Designing a minibinder against a Bacillus TIGR01741 family protein

This site asks a binder to deal with several kinds of chemistry at once. It has a cluster of carboxylates, a stretch rich in lysine and arginine, and exposed hydrophobic and aromatic side chains, each with different needs. The target is a TIGR01741 family protein from Bacillus, possibly a single domain of it, and the binder is a three-helix protein of 63 residues. All structures and changes in binding here come from computation, not experiment.

Target sequence: METKEMEVLHREIAEELNGMIPVEWDTIWMYAEMLDDSASALFYFTVPNKEEYYYSHNIPEQFQVSEDTYDSLLINLQRKLRRLREEYAKVHSDKWTTVTMKLTASGKMSINFGYEDILSLGINMPKRIAIWAYENLGIYPKRKSVRDFLEEYIENKEENN

Starting binder: MSRRSVEIQRTAEELAAALDSDDDAKVISLAQKLEELIENGRVSSSEARFALFDVLQALRERR

Predicted starting complex, target first:
């Protein structure tokens, strides 16, 4: 169930993501983890005529944006995500802990929530990001320990399906 | 969200991505930056765990 306030926040989050990318882009995939006193947000994007994914936190180095400017934009994104979580909790009994937003240059948007207790999963941050990137982007980690973990995770998910 | 908390979390996520690269100098530089931010920032144990603990530990164990 979405409220009018949540619909406004969806648009504001999409506008914030657009303002964080200093070049034309085709698609954005955002991943965020939200706890009561901790938060993270990151995204990947594609640009026209290139098939690679660009990682959000490389923007300062790749496009000559100061870290101070980038971090101010990231703070704004996280504040809007925190507000979205607050508005969500007004009309739902559960609080989401993860969110994925996909946005295309044509204006199509999707948003999906997860409810896992992040700190109790026993899966460290590189592995959580690897799961998300595989499921949403189809990319595979190069580091063997994370790759081996991901393969076991995929096998367990298929067996329980 | 505080400016320091965002900087810590972003640096952790940069380090996580860099661990999948061959750039050892960048990995070391980000790890050092991250330790300094945590020590200087007086972050809570919950923030430290959320942001970074496992990433720094993985770096130390893999090296």
């Amino acid at each position: 169930m979405e409220t009018k306030e949540m619909e406004v926040l969806h648009r504001e989050i999409a506008e914030e993501l657009n303002g964080m990318i200093p070049v034309e882009w085709d698609t954005i995939w955002m991943y965020a983890e939200m706890l009561d006193d901790s938060a993270s947000a990151l995204f990947y994007f594609t640009v026209p005529n290139k098939e690679e994914y660009y990682y959000s936190h490389n923007i300062p180095e790749q496009f000559q944006v100061s870290e101070d400017t980038y971090d101010s934009l990231l703070i704004n994104l996280q504040r809007k995500l925190r507000r979205l979580r607050e508005e969500y909790a007004k009309v739902h009994s559960d609080k989401w802990t993860t969110v994925t937003m996909k946005l295309t240059a044509s204006g199509k948007m999707s948003i999906n929530f997860g409810y896992e207790d992040i700190l109790s999963l026993g899966i460290n941050m590189p592995k959580r990001i690897a799961i998300w990137a595989y499921e949403n982007l189809g990319i595979y980690p190069k580091r063997k320990s994370v790759r081996d973990f991901l393969e076991e995770y995929i096998e367990n998910k298929e067996e329980n399906n | 969200m505080s400016r320091r908390s965002v900087e810590i979390q972003r640096t952790a996520e940069e380090l996580a991505a860099a661990l999948d690269s061959d750039d050892d100098a960048k990995v070391i530089s980000l790890a050092q930056k991250l330790e300094e931010l945590i020590e200087n920032g007086r972050v809570s144990s919950s923030e430290a765990r959320f942001a970074l603990f496992d990433v720094l530990q993985a770096l130390r164990e893999r090296r």

Each candidate is made from the best design so far and compared with it.

The first candidate combines R3D, A12W and D20W, and is expected to leave affinity about the same. Binder position 3 loses its salt bridge to target Asp68. In exchange, Trp12 rests on target Met125, and Trp20 keeps backbone hydrogen bonds to target Lys142 and Arg143 while reaching Tyr44, Ile129 and Ile139. Gains and losses may cancel, though the binder also shifts position. The starting design stays.

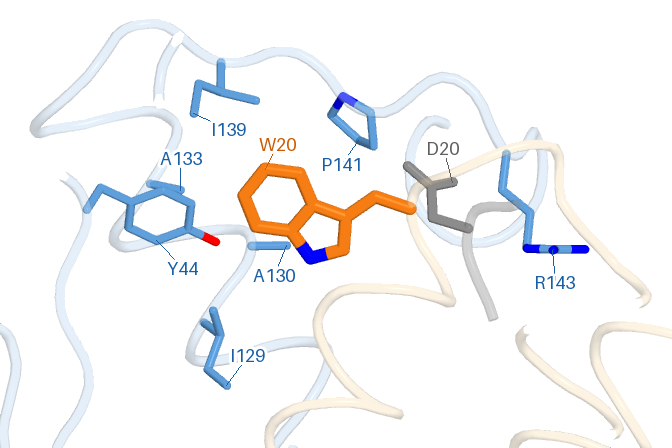
D20W near target Tyr44, Ile129, Ile139 and Pro141, with the old side chain gray, the new one orange and target residues blue. Here and below, any dashes link polar atoms that lie close in one sampled model; the discussion ignores those that don't recur across predictions.

R10Q with F50M is expected to reduce affinity sharply. Arg10, on the binder's first helix, lies against target His57, Tyr70 and Leu74 and forms salt bridges with Glu67 and Asp71. Binder Phe50, on the third helix, covers target Leu35, Ala39 and Ser40. The replacements remove a charge and an aromatic ring, but the model cannot place the variant reliably, and neither can be singled out.

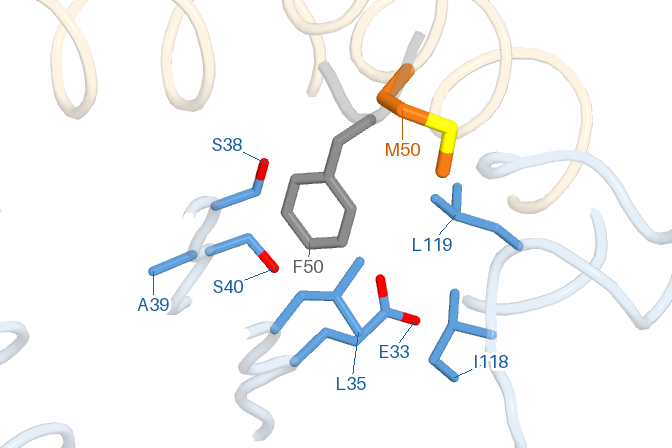
F50M overlaid on the earlier pose, near target Leu35, Ser38, Ala39 and Ser40.

E47P is expected to enhance affinity. Glu47, on the binder's third helix, only grazes target Asp37 and Ser38, whereas proline sits against both. Removing a negative charge near an aspartate may help, as may the closer fit. Pro47 is carried forward.

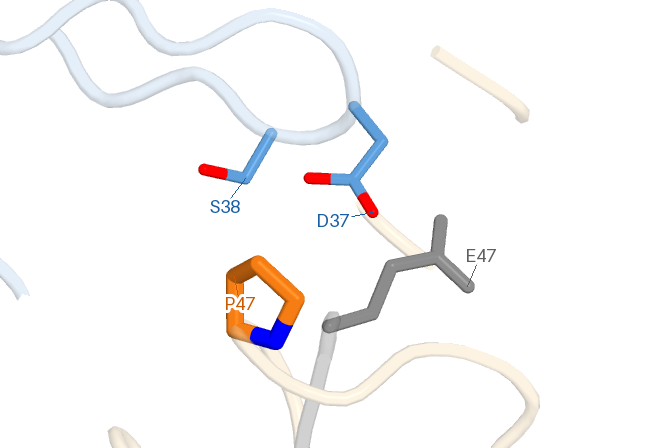
E47P beside target Asp37 and Ser38.

A large drop in affinity is expected from R10K, A12G and A16H together, and no dependable pose emerges. Lysine keeps the charge at binder position 10 but lacks arginine's broad, flat guanidinium group. Glycine tends to destabilize helices, and histidine adds bulk where binder Ala16 meets target Met125 and Pro126. Any of these could contribute.

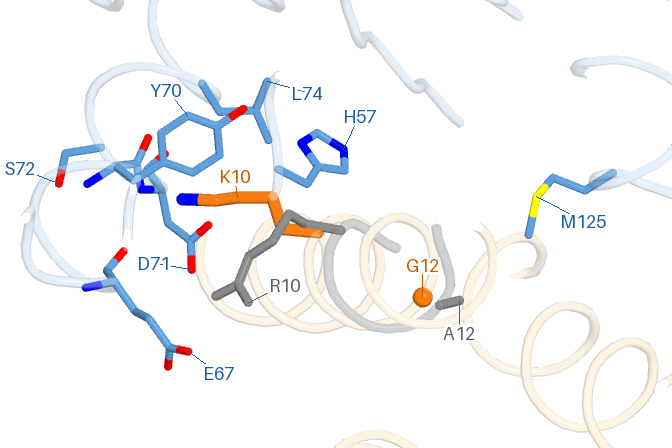
R10K and A12G overlaid on the earlier pose, with target His57, Glu67, Tyr70, Asp71 and Met125.

With E7R, A17H and S21Q, affinity is expected to rise. All three lie on the binder's first helix. Glu7 sits uncomfortably near target Glu67 and Asp71, while Arg7 forms salt bridges with Asp68 and Asp71. His17 keeps alanine's contact with target Tyr55 and adds a hydrogen bond to Tyr44, and Gln21 brushes target Lys142, where serine had no lasting partner. Turning repulsion into attraction is an appealing explanation, but the gain belongs to the set, and all three are kept.

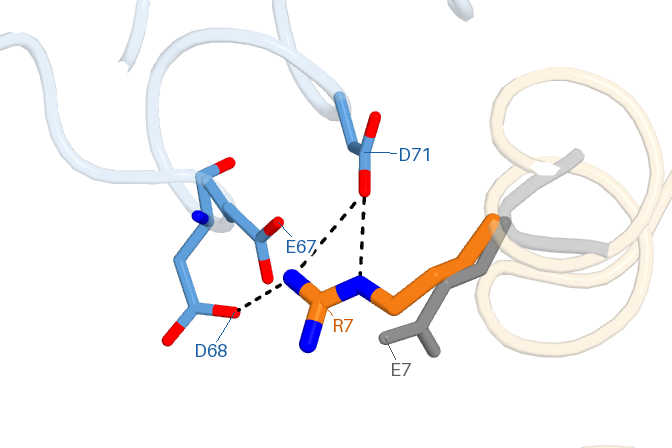
E7R among target Glu67, Asp68 and Asp71.

D22Y plus P47N is also expected to enhance affinity. In the loop after the binder's first helix, tyrosine gives up aspartate's salt bridge to target Arg143 but still lies against Lys142 and Arg143, whose long side chains can suit an aromatic ring. Neighboring Gln21 gains a hydrogen bond to target Lys142. Asn47 loses proline's contact with target Ser38, so that contact appears dispensable. Both replacements join the best design so far.

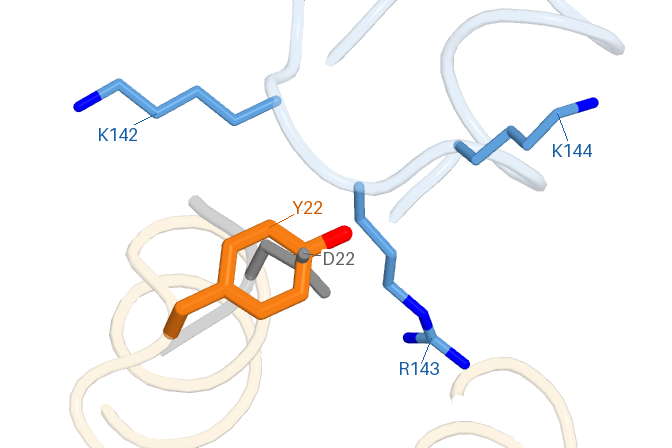
D22Y beside target Lys142, Arg143 and Lys144.

Combining E14Q, L19M and K26F is expected to reduce affinity greatly. Binder Gln14 swaps a repulsion from target Glu61 for hydrogen bonds to His57, Asn58 and Glu61, and Met19 leans more fully on target Arg143 than leucine does. On the binder's second helix, however, Phe26 merely touches target Glu61, where lysine makes a salt bridge along with a hydrogen bond to Asn58. The set is dropped.

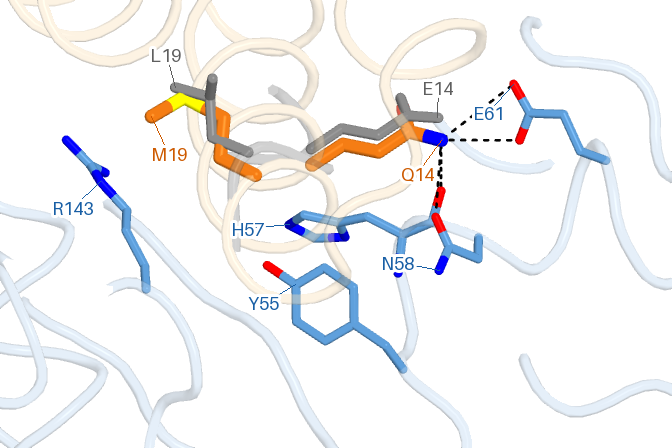
E14Q and L19M with target His57, Asn58, Glu61 and Arg143.

A16N and Y22G together are expected to lower affinity. Binder Asn16 touches target Pro126 but loses alanine's contact with Met125, and Gly22 has no side chain to lay against target Lys142 and Arg143. Binder Asp20 also loses some of its contacts with that loop. Either replacement could be responsible, and neither is kept.

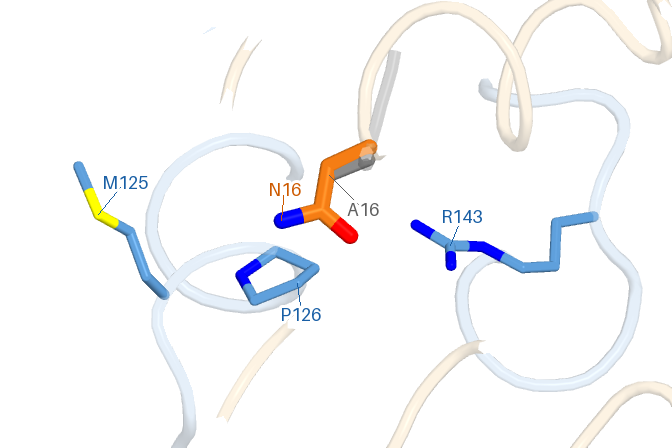
A16N near target Met125, Pro126 and Arg143.

For R3I, E14K and E61R, the expectation is reduced affinity. Binder Lys14 does gain a salt bridge to target Glu61. But Ile3 cannot make arginine's hydrogen bonds to target Ser72 and the Asp68 backbone, and reversing the charge of the binder's own Glu61, on its third helix, removes its links to target Arg143 and Ser145. These losses plausibly outweigh the new pair.

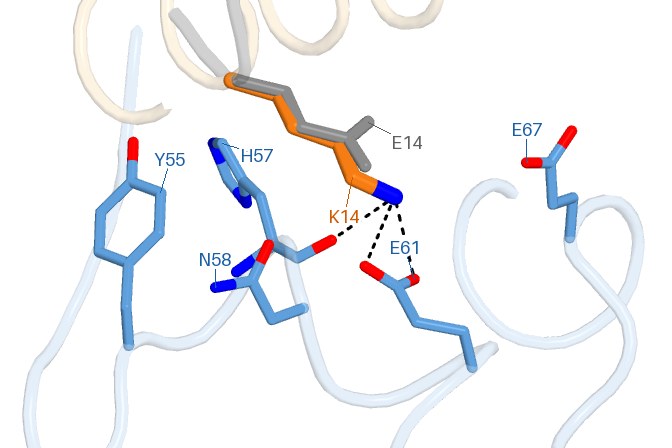
E14K near target His57, Asn58, Glu61 and Glu67.

E14Q alone is expected to make little difference to affinity. Glutamine stays against target His57, adds a hydrogen bond to its backbone and removes the like-charge pairing with target Glu61. That repulsion seems to cost little, and the binder retains Glu14.

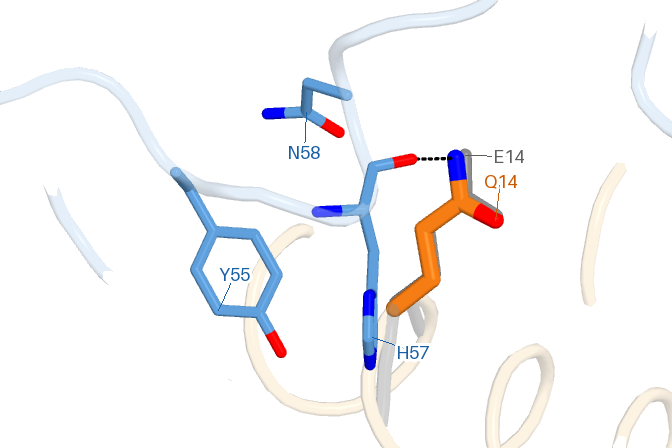
E14Q beside target Tyr55, His57 and Asn58.

L19M by itself is expected to reduce affinity. Methionine makes fuller contact with target Arg143, but binder Gln21 and Phe50 lose their packing against target Lys142 and Pro126, respectively. Leucine may support the binder's shape better, though the contacts do not settle this. Leu19 stays.

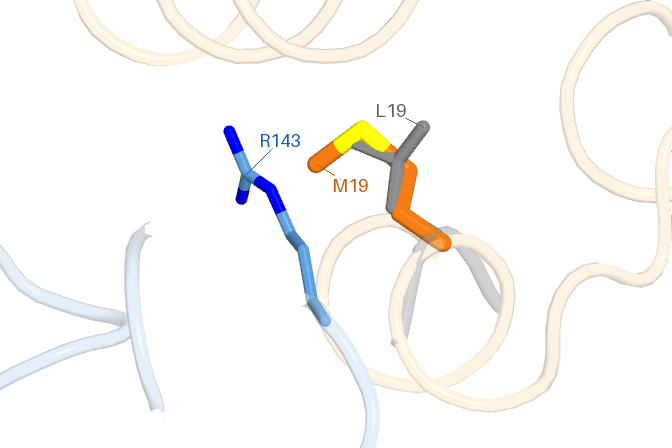
L19M next to target Arg143.

Weaker binding is expected when A16N is paired with D54E. This time binder Asn16 touches both target Met125 and Pro126. Glu54, on the binder's third helix, preserves aspartate's salt bridge to target Arg143 and adds contact with Pro126, while binder Gln21 lets go of target Lys142. The local contacts hardly explain the decline, but both Asn16 candidates fare worse, so a polar amide may suit this nonpolar spot poorly.

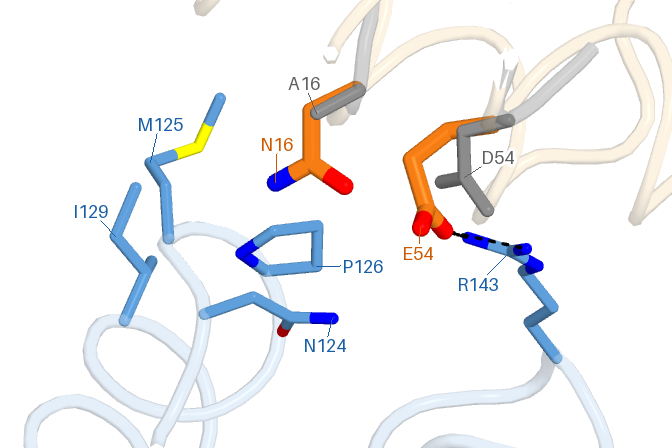
A16N and D54E around target Met125, Pro126 and Arg143.

E13K, A16W and D20Y are together expected to cut affinity severely, and the complex cannot be modelled with confidence. Binder Glu13 hydrogen-bonds to target Ser40 and His57, and Asp20 to the backbone of target Lys142 and Arg143. The candidate alters both and puts the largest side chain in the place of Ala16. Lost hydrogen bonds and crowding are both possible causes.

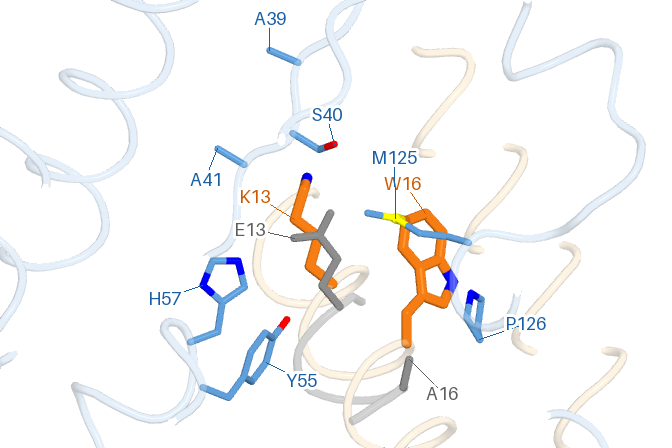
E13K and A16W with target Ser40, Tyr55, His57, Met125 and Pro126.

The combination of R10V, E13F and D54Q is expected to reduce affinity. Binder Val10 reaches only target His57, losing both salt bridges, and Gln54 gives up the one to target Arg143. Phe13 trades hydrogen bonds for packing against target Leu42, His57, Met125 and Ile129. That hydrophobic contact might explain why the decline is milder than in the earlier candidates lacking Arg10, but it is not tested alone.

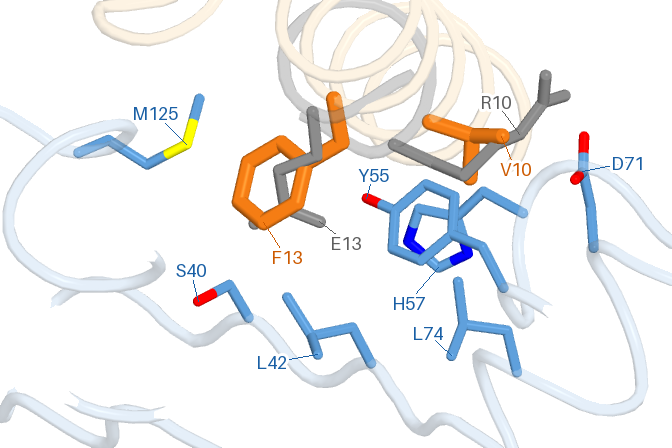
R10V and E13F near target Ser40, Leu42, His57, Leu74 and Met125.

Essentially unchanged affinity is expected for R7K. Lysine keeps the salt bridge to target Asp71 and loses the one to Asp68, suggesting that either positive side chain serves at this binder position. Arg7 remains.

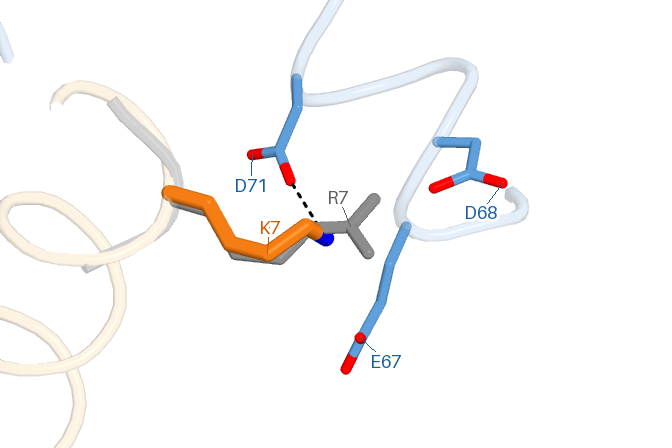
R7K facing target Glu67, Asp68 and Asp71.

K26F on its own is expected to reduce affinity sharply. The ring finds no steady partner, and the binder loses lysine's bonds to target Asn58 and Glu61. Binder Ala16, Gln21 and Tyr22 lose contacts too, so Lys26 probably helps seat the whole interface. This replacement could account for much of the earlier decline with E14Q, L19M and K26F.

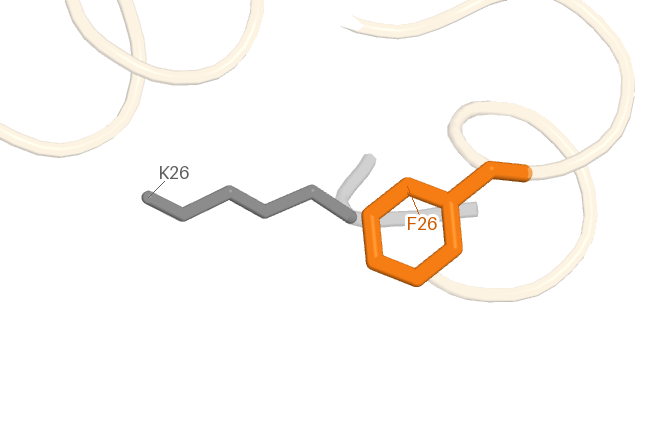
K26F with the old binder overlaid on the new pose and no target residue close enough to draw.

R10Y carries a large expected loss of affinity. Tyrosine still lies against target His57, Tyr70 and Leu74 and even hydrogen-bonds to Asp71, but the salt bridges to Glu67 and Asp71 are gone. Packing alone appears insufficient here. Since the Lys10 candidate also fares badly, albeit with other replacements, arginine's shape may matter along with its charge.

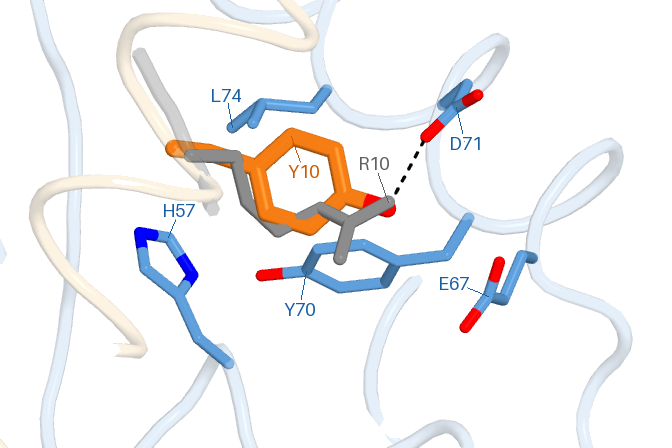
R10Y among target His57, Glu67, Tyr70, Asp71 and Leu74.

M1Y is expected to have no appreciable effect on affinity. At the binder's N-terminus, methionine rests on target Ala39, while tyrosine only skims target Arg79. Neither contact seems to matter much, and Met1 stays.

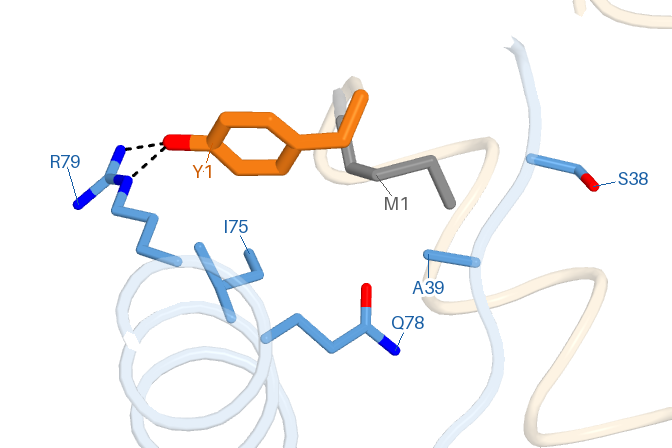
M1Y near target Ala39, Gln78 and Arg79.

The best design overall is the one reached with D22Y and P47N. It differs from the start by E7R, A17H, S21Q, D22Y and E47N, has a confidently modelled interface, and is expected to bind far more strongly.

Final binder: MSRRSVRIQRTAEELAHALDQYDDAKVISLAQKLEELIENGRVSSSNARFALFDVLQALRERR

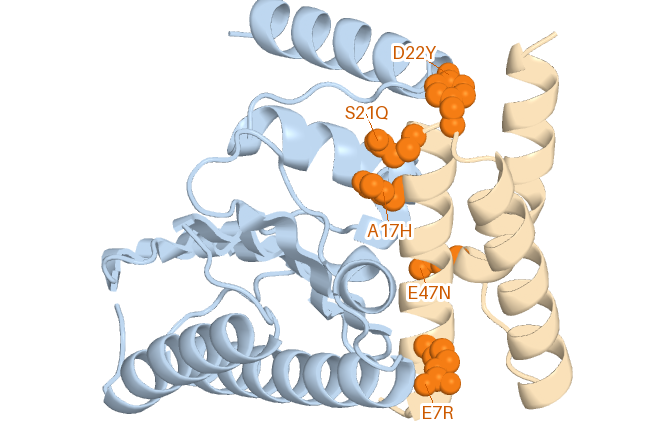
The final complex, with the target pale blue, the binder pale orange and side chains that differ from the start as orange spheres.

The predictions favor a binder that meets this target's acidic residues with positive charge. The clearest cases are binder Arg10, which pairs with target Glu67 and Asp71 while lying against His57, Tyr70 and Leu74, and binder Lys26, which engages target Asn58 and Glu61. An aromatic replacement at either position is predicted to be very costly. At binder position 7, arginine and lysine do about equally well facing target Asp71.

Evidence elsewhere comes mostly from combined replacements. It favors keeping binder Glu13 to hydrogen-bond with target Ser40 and His57, a small Ala16 against target Met125 and Pro126, and His17 on target Tyr55. The target's Lys142 and Arg143 loop is met by binder Asp20, Gln21 and Tyr22, with the binder's Asp54 and Glu61 supplying negative charge to Arg143. Single replacements favor leucine over methionine at binder position 19 and a move away from glutamate at 47, while positions 1 and 14 tolerate the changes tested alone. Above all, the predictions argue against giving up the charge pairs of binder Arg10 and Lys26 for bulk, or assuming that an added contact means tighter binding.